# Changing a minibinder against a GCN5 N-acetyltransferase

The target is N-acetyltransferase GCN5 from Clostridiaceae.

Target sequence: MRIERNPKIDINELNDLLKTIGWGISSPKKLEDSLNLSWGWITVRDDLNNLIGFVQVLSDGIKHAYILRLLVHKDYQGKGIGTSLMKNLMELLDENNLSPVLLTKPSEESFYSKFGLSRSNNGFISLFKW

Starting binder: NEEEERLERLLQFLKFMLEDFLEQAGGYDSENFEENYEEYEQIFIDVAKEIFRDDGYDPEEYEEYLRRQFRKAFEEYQ

Modelled complex:
Amino acid sequence: MRIERNPKIDINELNDLLKTIGWGISSPKKLEDSLNLSWGWITVRDDLNNLIGFVQVLSDGIKHAYILRLLVHKDYQGKGIGTSLMKNLMELLDENNLSPVLLTKPSEESFYSKFGLSRSNNGFISLFKW
Amino acid sequence: NEEEERLERLLQFLKFMLEDFLEQAGGYDSENFEENYEEYEQIFIDVAKEIFRDDGYDPEEYEEYLRRQFRKAFEEYQ
């Protein structure tokens, strides 16, 4: 598996990854605009060069980083790819002195807590690193 | 000036965060999306206040602004 920071990415490839997870498909233009406004992203590819993992970050470039679109290809789930994405992302944020924030469901809390993120008290959970 | 630019970046960051949050909430919980307005508003406001406080701003000074931004984004999401 190959992990890359801020590589060029094919919008159609990213949309195909989104389809495997059952999320709604963003228009190619909307998704492209989102990436162009982003601070960065991380990808994971398998040995056949298929895009199998993705995570995206928005940031003010000063202190805060909002983590969004943590995606693992449906057929590759349960293989530690999400953990690898998050470990690499947290290292990247630490290198740049950025504090992560994430908004997610309560069912996802145990996964993110492994990386030092703690929840705020809401039904749609906010997770922050101390 | 530098402080004004810093505040503008923070507000833009919060705007993008809000838009993404509503897209997630609407896409995932579409049946109850409008019924959960107050819950989603409170989640956003609580997070935004923590971010303001962490950056040295008085979060209570921004609460009315945040509620207006939430309503605007919620209406535009449709």

Every structure and outcome here comes from a prediction model and its score for the interface, with nothing measured in a laboratory.

## Mutant 1

The binder's first helix takes proline in place of Arg6, arginine in place of Phe16 and glutamate in place of Met17. The old residues graze target Ile62, rest on Leu37 and rest on Tyr66, respectively. Computed binding goes down sharply, and no reliable pose emerges. Proline may disturb the helix, and the new charges probably suit their greasy neighbors poorly.

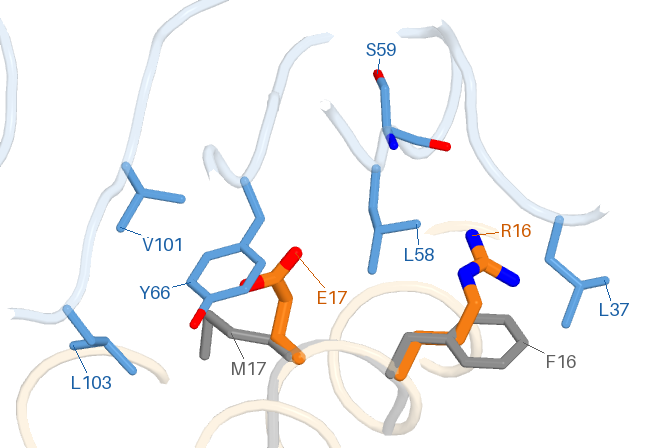
Arg16 and Glu17 overlaid on the earlier pose near target Leu37 and Tyr66, with old side chains gray, new ones orange and target residues blue. Only one of the repeated predictions is pictured each time, with dashes for its possible hydrogen bonds; the text goes by what most predictions agree on, which may be fewer bonds.

## Mutant 2

The starting binder receives tyrosine in place of Met17, which lies on target Tyr66, and phenylalanine in place of second-helix Ile43, which brushes target Leu103, Phe124 and Ser126. The mutant is inferior by the score. Its placement is uncertain, so crowding by the rings is only a guess.

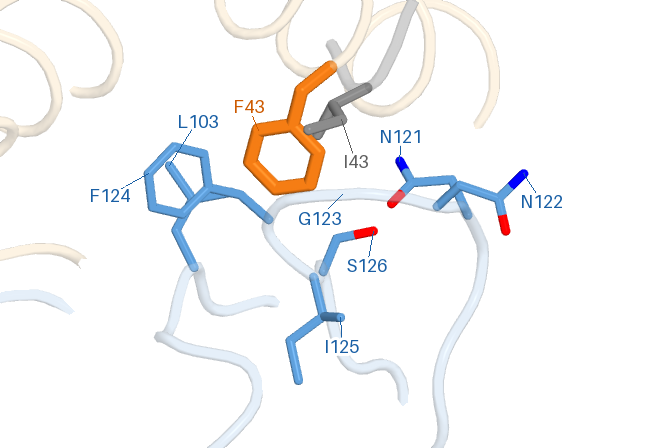
Phenylalanine in place of Ile43, near target Leu103 and Phe124.

## Mutant 3

This mutant has tyrosine in place of Arg6, at the fringe by target Ile62, and arginine in place of Ala25, which has no steady partner. Computed binding holds about level, and the start remains the running best. Tyr6 settles on Ile62, but binder Phe13 and Phe16 leave target Leu58 and Leu37, perhaps offsetting that gain.

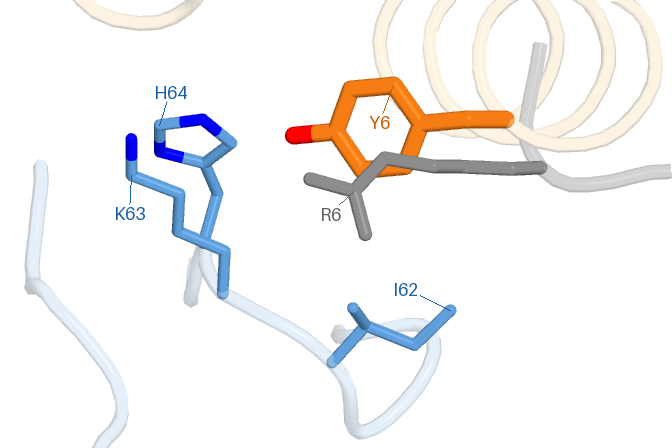
Tyrosine in place of Arg6, beside target Ile62.

## Mutant 4

The changes are phenylalanine in place of Leu10, isoleucine in place of Phe21 and leucine in place of Tyr28. The originals skim target His64, cover Leu103 and lean on Lys105, respectively. Computed binding goes down. Ile21 still reaches Leu103, but Phe10 and Leu28 find no lasting partner, and losing Lys105 may matter.

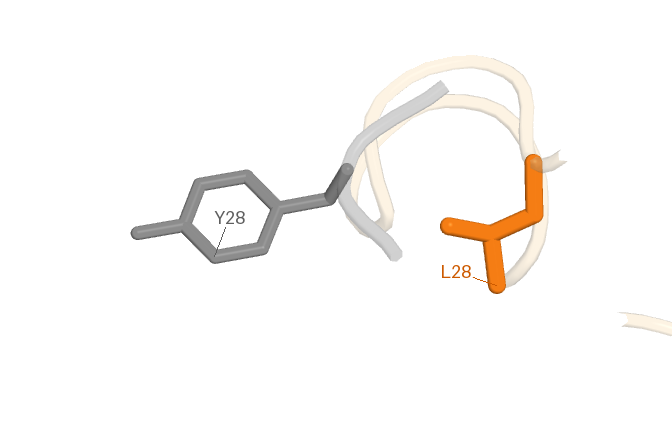
Leucine in place of Tyr28, old binder overlaid on the new pose, with no target residue close enough to draw.

## Mutant 5

Leucine goes in place of Phe13, whose ring lies against target Leu58, Ser59, Asp60, His64, Ala65 and Tyr66, and threonine in place of the unengaged Asp46. By the score, the result is inferior. The pose moves, and Leu13 keeps only Leu58, Ser59 and Tyr66, suggesting that it underfills the site.

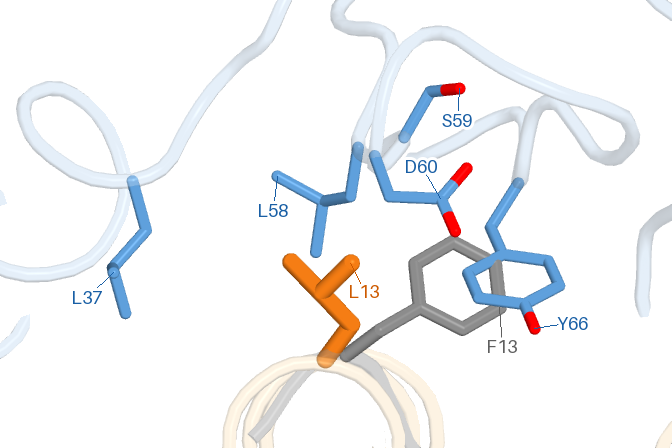
Leucine in place of Phe13 near target Leu58 and Tyr66, old binder overlaid on the new pose.

## Mutant 6

Here the binder has asparagine in place of Phe13 and threonine in place of Ile51; both originals touch target His64. Computed binding goes down. Thr51 extends to target Tyr66 and Val101, but Asn13 retains only Leu58 and Tyr66, and binder Asp54 loses its salt bridge to target Lys63. A small polar group seems a poor substitute for the ring.

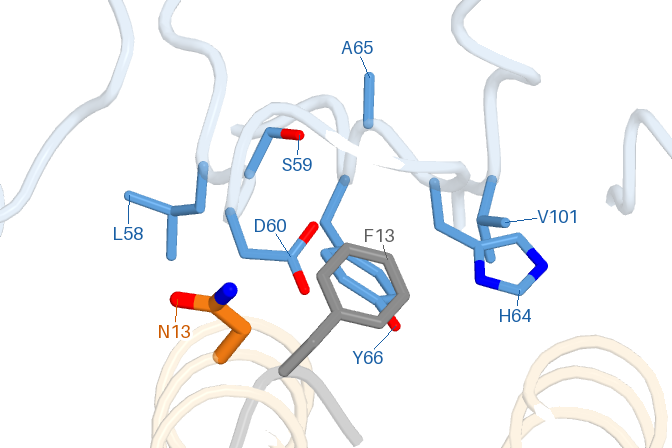
Asparagine in place of Phe13, near target Leu58 and Tyr66.

## Mutant 7

Glutamate comes in place of Tyr28, the neighbor of target Lys105, and leucine in place of Glu39, a second-helix residue without a steady contact. Computed binding goes up, making this the running best. In a shifted pose, Glu28 pairs with Lys105 and hydrogen-bonds to target Trp23, despite the like charge of target Glu108 nearby. Leu39 meets target Phe124, so either change could be responsible.

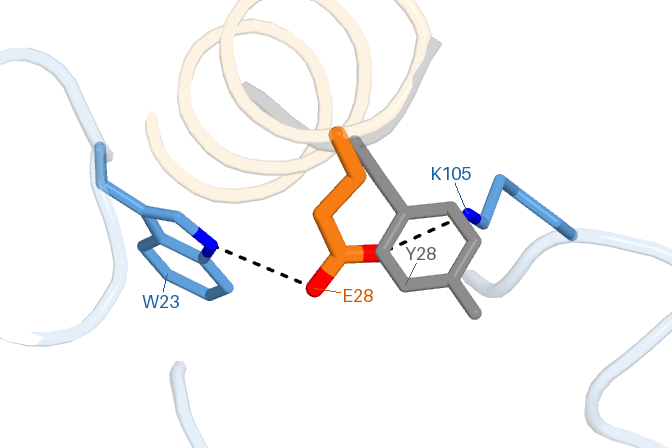
Glutamate in place of Tyr28 by target Trp23 and Lys105, old binder overlaid on the new pose.

## Mutant 8

The running best takes leucine in place of Asp20, glutamate in place of Gly27 and phenylalanine in place of Tyr77. Asp20 touches target Leu68 and pairs with Arg69, Gly27 grazes target Gly22 and Trp23, and third-helix Tyr77 has no stable contact. The mutant is far superior by the score and becomes the running best.

The binder repositions, with Leu20 against target Ser34, Leu58 and Leu68. Glu27 takes over the Arg69 salt bridge and hydrogen-bonds to target Ser26 and, backbone to backbone, Gly24. Phe77 only brushes target Lys30. The likely benefit is that a hydrophobic patch gains a matching side chain while Arg69 keeps an acidic partner.

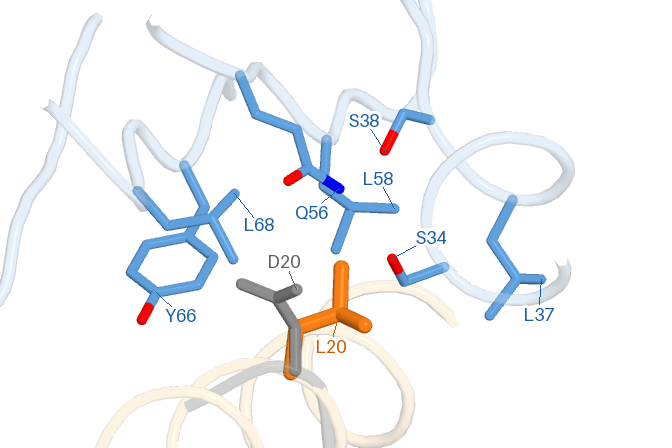
Leucine in place of Asp20 near target Ser34, Leu58 and Leu68, old binder overlaid on the new pose.

## Mutant 9

This mutant carries tyrosine in place of Gln24, leucine in place of Glu28 and glutamine in place of Glu50. Gln24 hydrogen-bonds to the backbone of target Arg69, Glu28 pairs with target Lys105, and Glu50 skims target Asn121. Computed binding goes down steeply. Tyr24 and Leu28 keep contact with target Trp23, and Gln50 meets Phe128, but packing apparently cannot replace the two lost polar links.

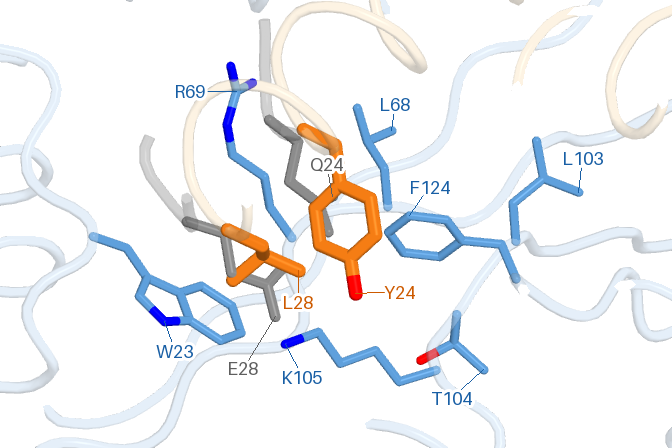
Tyrosine in place of Gln24 and leucine in place of Glu28, near target Trp23, Arg69 and Lys105.

## Mutant 10

Tyrosine stands in place of Phe13, which spans target Leu58, Ser59 and His64 through Tyr66, and leucine in place of Phe77, near target Lys30. The score rates this far inferior. Leu77 touches nothing steadily, Tyr13 loses His64 and Ala65, and the altered pose takes binder Leu20 off target Ser34 and Leu58. The added hydroxyl may be hard to accommodate.

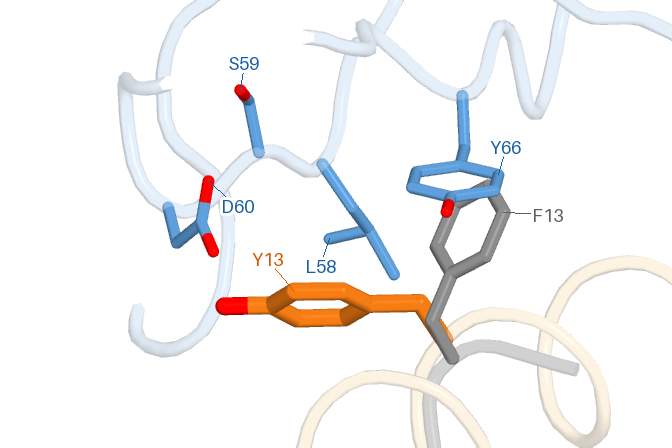
Tyrosine in place of Phe13 near target Leu58 and Tyr66, old binder overlaid on the new pose.

## Mutant 11

The changes are proline in place of Arg9, glutamine in place of Glu27 and valine in place of Ile51, whose target partners include Ile62, Arg69 and His64, respectively. Computed binding goes down a long way. Those partners remain, but Gln27 offers Arg69 only a neutral hydrogen bond. The missing charge and a helix strained by proline are both plausible causes.

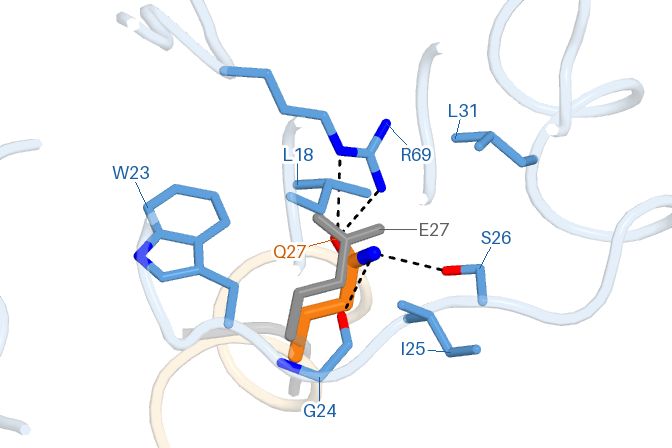
Glutamine in place of Glu27, near target Gly24, Ser26 and Arg69.

## Mutant 12

The binder gets asparagine in place of Leu20, seated on target Ser34, Leu58 and Leu68, and glycine in place of Glu50, which hardly reaches target Asn121. It proves far inferior by the score. Asn20 hydrogen-bonds to Ser34 but sets a polar amide against both leucines, while binder Phe13 loses target Leu58 and Ala65. Glycine may also loosen the second helix.

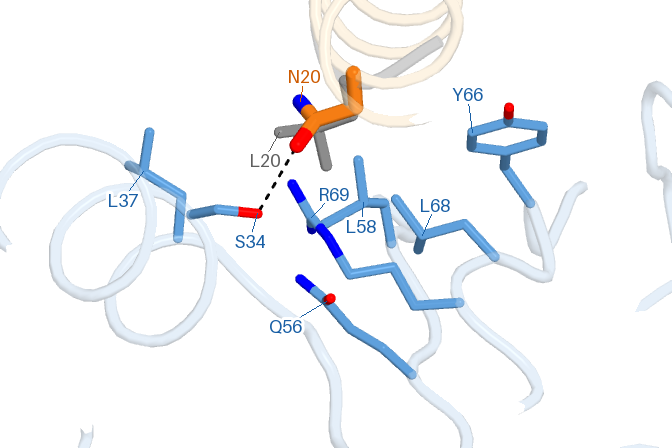
Asparagine in place of Leu20, by target Ser34, Leu58 and Leu68.

## Mutant 13

The second helix receives isoleucine in place of Leu39 and asparagine in place of Glu50, now in glancing contact with target Lys129 and Asn121, respectively. The score is essentially unchanged, and mutant 8 remains the running best. Ile39 lies on target Phe124, and Asn50 skims Ser120 and Phe128. These edge positions appear to allow some variation.

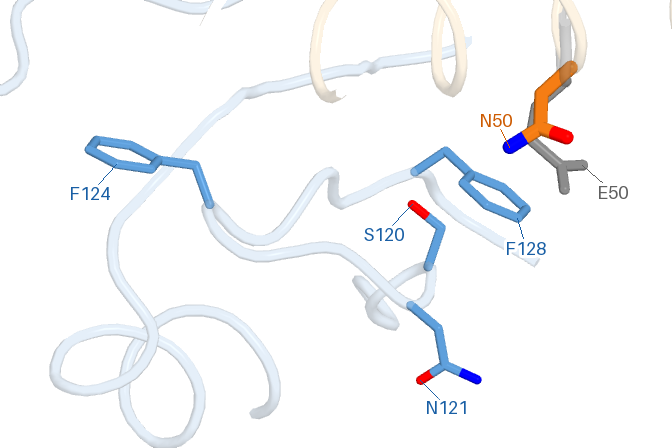
Asparagine in place of Glu50, near target Ser120 and Phe128.

## Mutant 14

Asparagine goes in place of Phe16, on target Leu37 and Leu58, and methionine in place of Glu23, which touches target Lys30 and pairs with Arg69. Computed binding goes up, and both changes join the running best. Asn16 keeps the two leucines, so a ring seems unnecessary there. Met23 lies along target Lys30 and Ser34, and its salt bridge may be dispensable because binder Glu27 also serves Arg69.

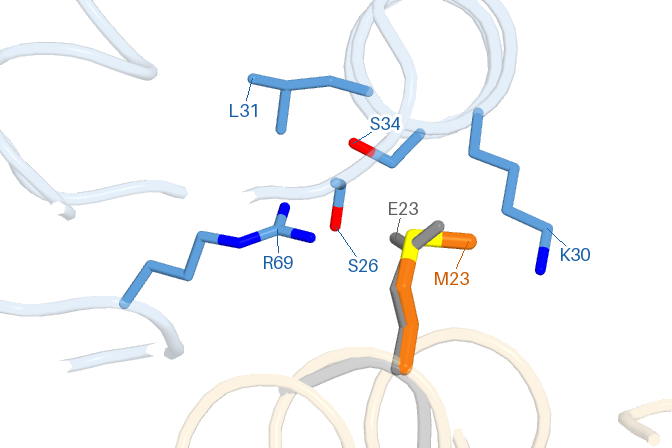
Methionine in place of Glu23, near target Lys30 and Ser34.

## Mutant 15

This mutant has tryptophan in place of Glu19, tyrosine in place of Phe21 and alanine in place of Val47. Glu19 grazes target Leu37, Phe21 covers target Tyr66 and Leu103, and Val47 sits on target Val101, Leu103 and Ile125. Superior by the score, it becomes the running best.

Trp19 spreads over target Ser34 and Leu37, and Tyr21 keeps the old ring's partners. Ala47 largely withdraws, while binder Met17 reaches target Val101 and Leu103. Broader hydrophobic cover may explain the gain, though no single change can be credited.

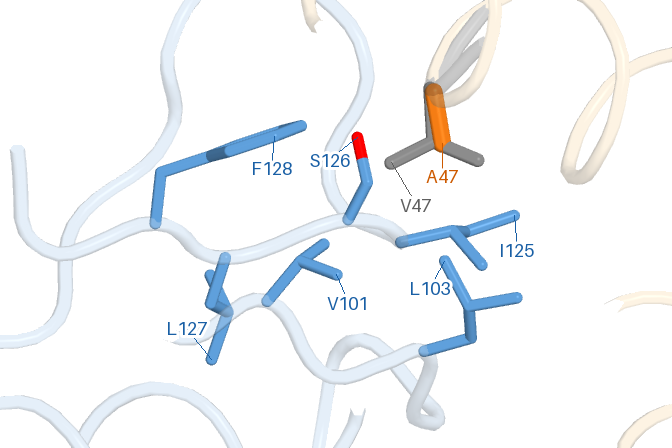
Alanine in place of Val47, near target Val101, Leu103 and Ile125.

## Mutant 16

Histidine comes in place of Phe13, still in its site between target Leu58 and Tyr66, and tyrosine in place of Phe77, at the margin by target Lys30. Computed binding goes down. Tyr77 makes no steady contact, and His13 loses target Ala65 and Tyr66, probably because a smaller, more polar ring fits less well.

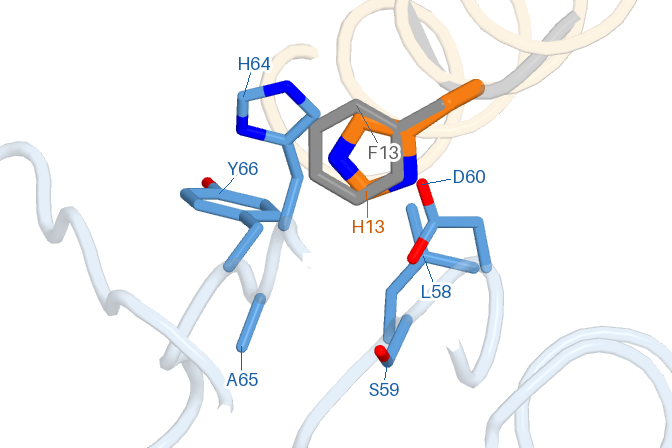
Histidine in place of Phe13, near target Leu58, His64 and Tyr66.

## Mutant 17

The binder takes tyrosine in place of Arg9, valine in place of Glu27 and asparagine in place of Glu50. Arg9 rests on target Ile62, Glu27 links to target Gly24, Ser26 and Arg69, and Glu50 now lies on target Ser120 and Phe128. The combination is inferior by the score. Tyr9 keeps Ile62, Asn50 recedes, and Val27 merely touches target Trp23. Losing the polar network at position 27 is the likeliest cost.

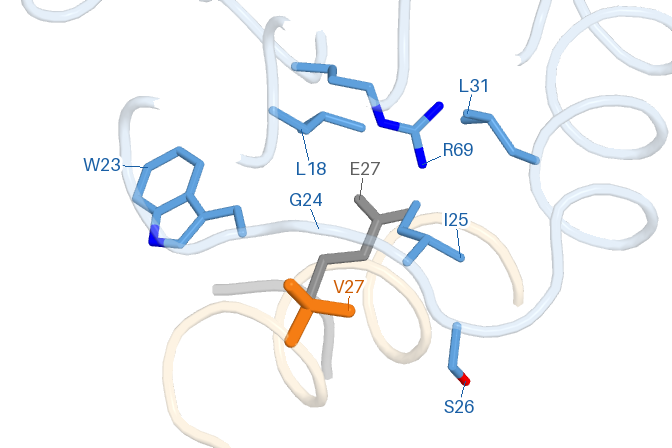
Valine in place of Glu27, near target Trp23, Ser26 and Arg69.

## Mutant 18

The changes are aspartate in place of Asn16, glutamine in place of Met17 and glutamate in place of Asp55. Asn16 contacts target Leu37 and Leu58, Met17 spans target Tyr66, Val101 and Leu103, and Asp55 engages target Lys63 and His64. Computed binding goes down heavily, leaving no trustworthy pose. As in mutant 1, a charge at 16 and a polar group at 17 may conflict with a hydrophobic surface.

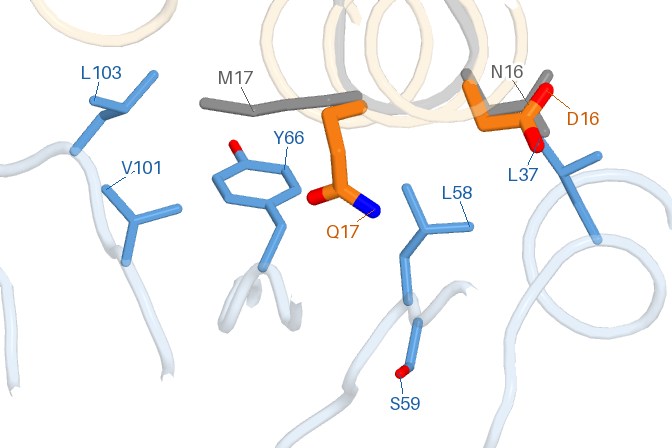
Aspartate in place of Asn16 and glutamine in place of Met17, overlaid on the earlier pose near target Leu37 and Tyr66.

## Mutant 19

Tyrosine appears in place of both Leu10, which brushes target His64, and Phe13, which touches Leu58, Ser59 and His64 through Tyr66. The score finds this mutant inferior. Tyr10 settles on His64, and Tyr13 hydrogen-bonds to the Tyr66 backbone but stops packing against Ala65 and Tyr66. The new bond apparently does not repay the poorer fit.

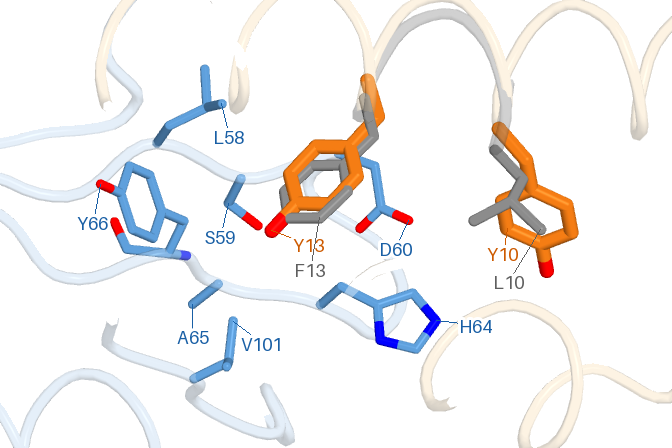
Tyrosines in place of Leu10 and Phe13, near target His64 and Tyr66.

## What the predictions favor

The overall best is mutant 15, which also carries the changes of mutants 7, 8 and 14. It is far superior to the start by the score, with a confidently predicted interface.

Final binder: NEEEERLERLLQFLKNMLWLYLMQAGEEDSENFEENYELYEQIFIDAAKEIFRDDGYDPEEYEEYLRRQFRKAFEEFQ

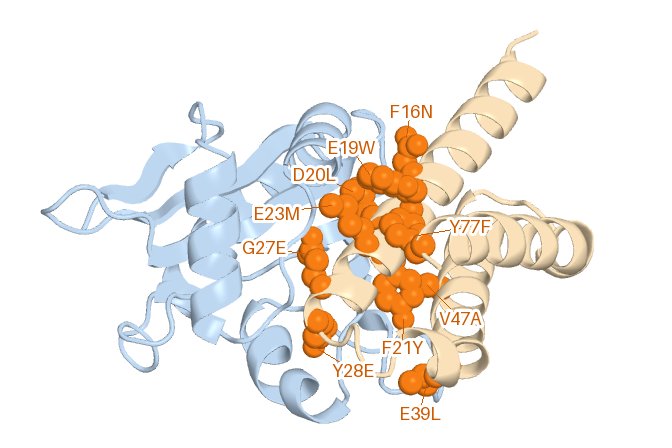
The final complex, with the target pale blue, the binder pale orange and side chains that differ from the start as orange spheres.

Because changes always come in groups, preferences at single positions are inferences. The predictions favor a hydrophobic core on the binder's first helix: phenylalanine at 13 between target Leu58 and Tyr66, methionine at 17 and an aromatic ring at 21 over target Tyr66 and Leu103, and leucine at 20 on target Leu58 and Leu68. Tryptophan at 19 and methionine at 23 extend this cover around target Ser34.

At the rim they favor polar partners: glutamine at 24 for the target Arg69 backbone, glutamate at 27 for its side chain, and glutamate at 28 for target Lys105. The second helix adds Ile43 and Ile51 for packing, and Asp54 and Asp55 for target Lys63.

They disfavor the tested replacements for Phe13 and Met17, a charge at 16, a polar side chain at 20, neutral residues at 27 or 28, and proline or glycine introduced within the contacting helices.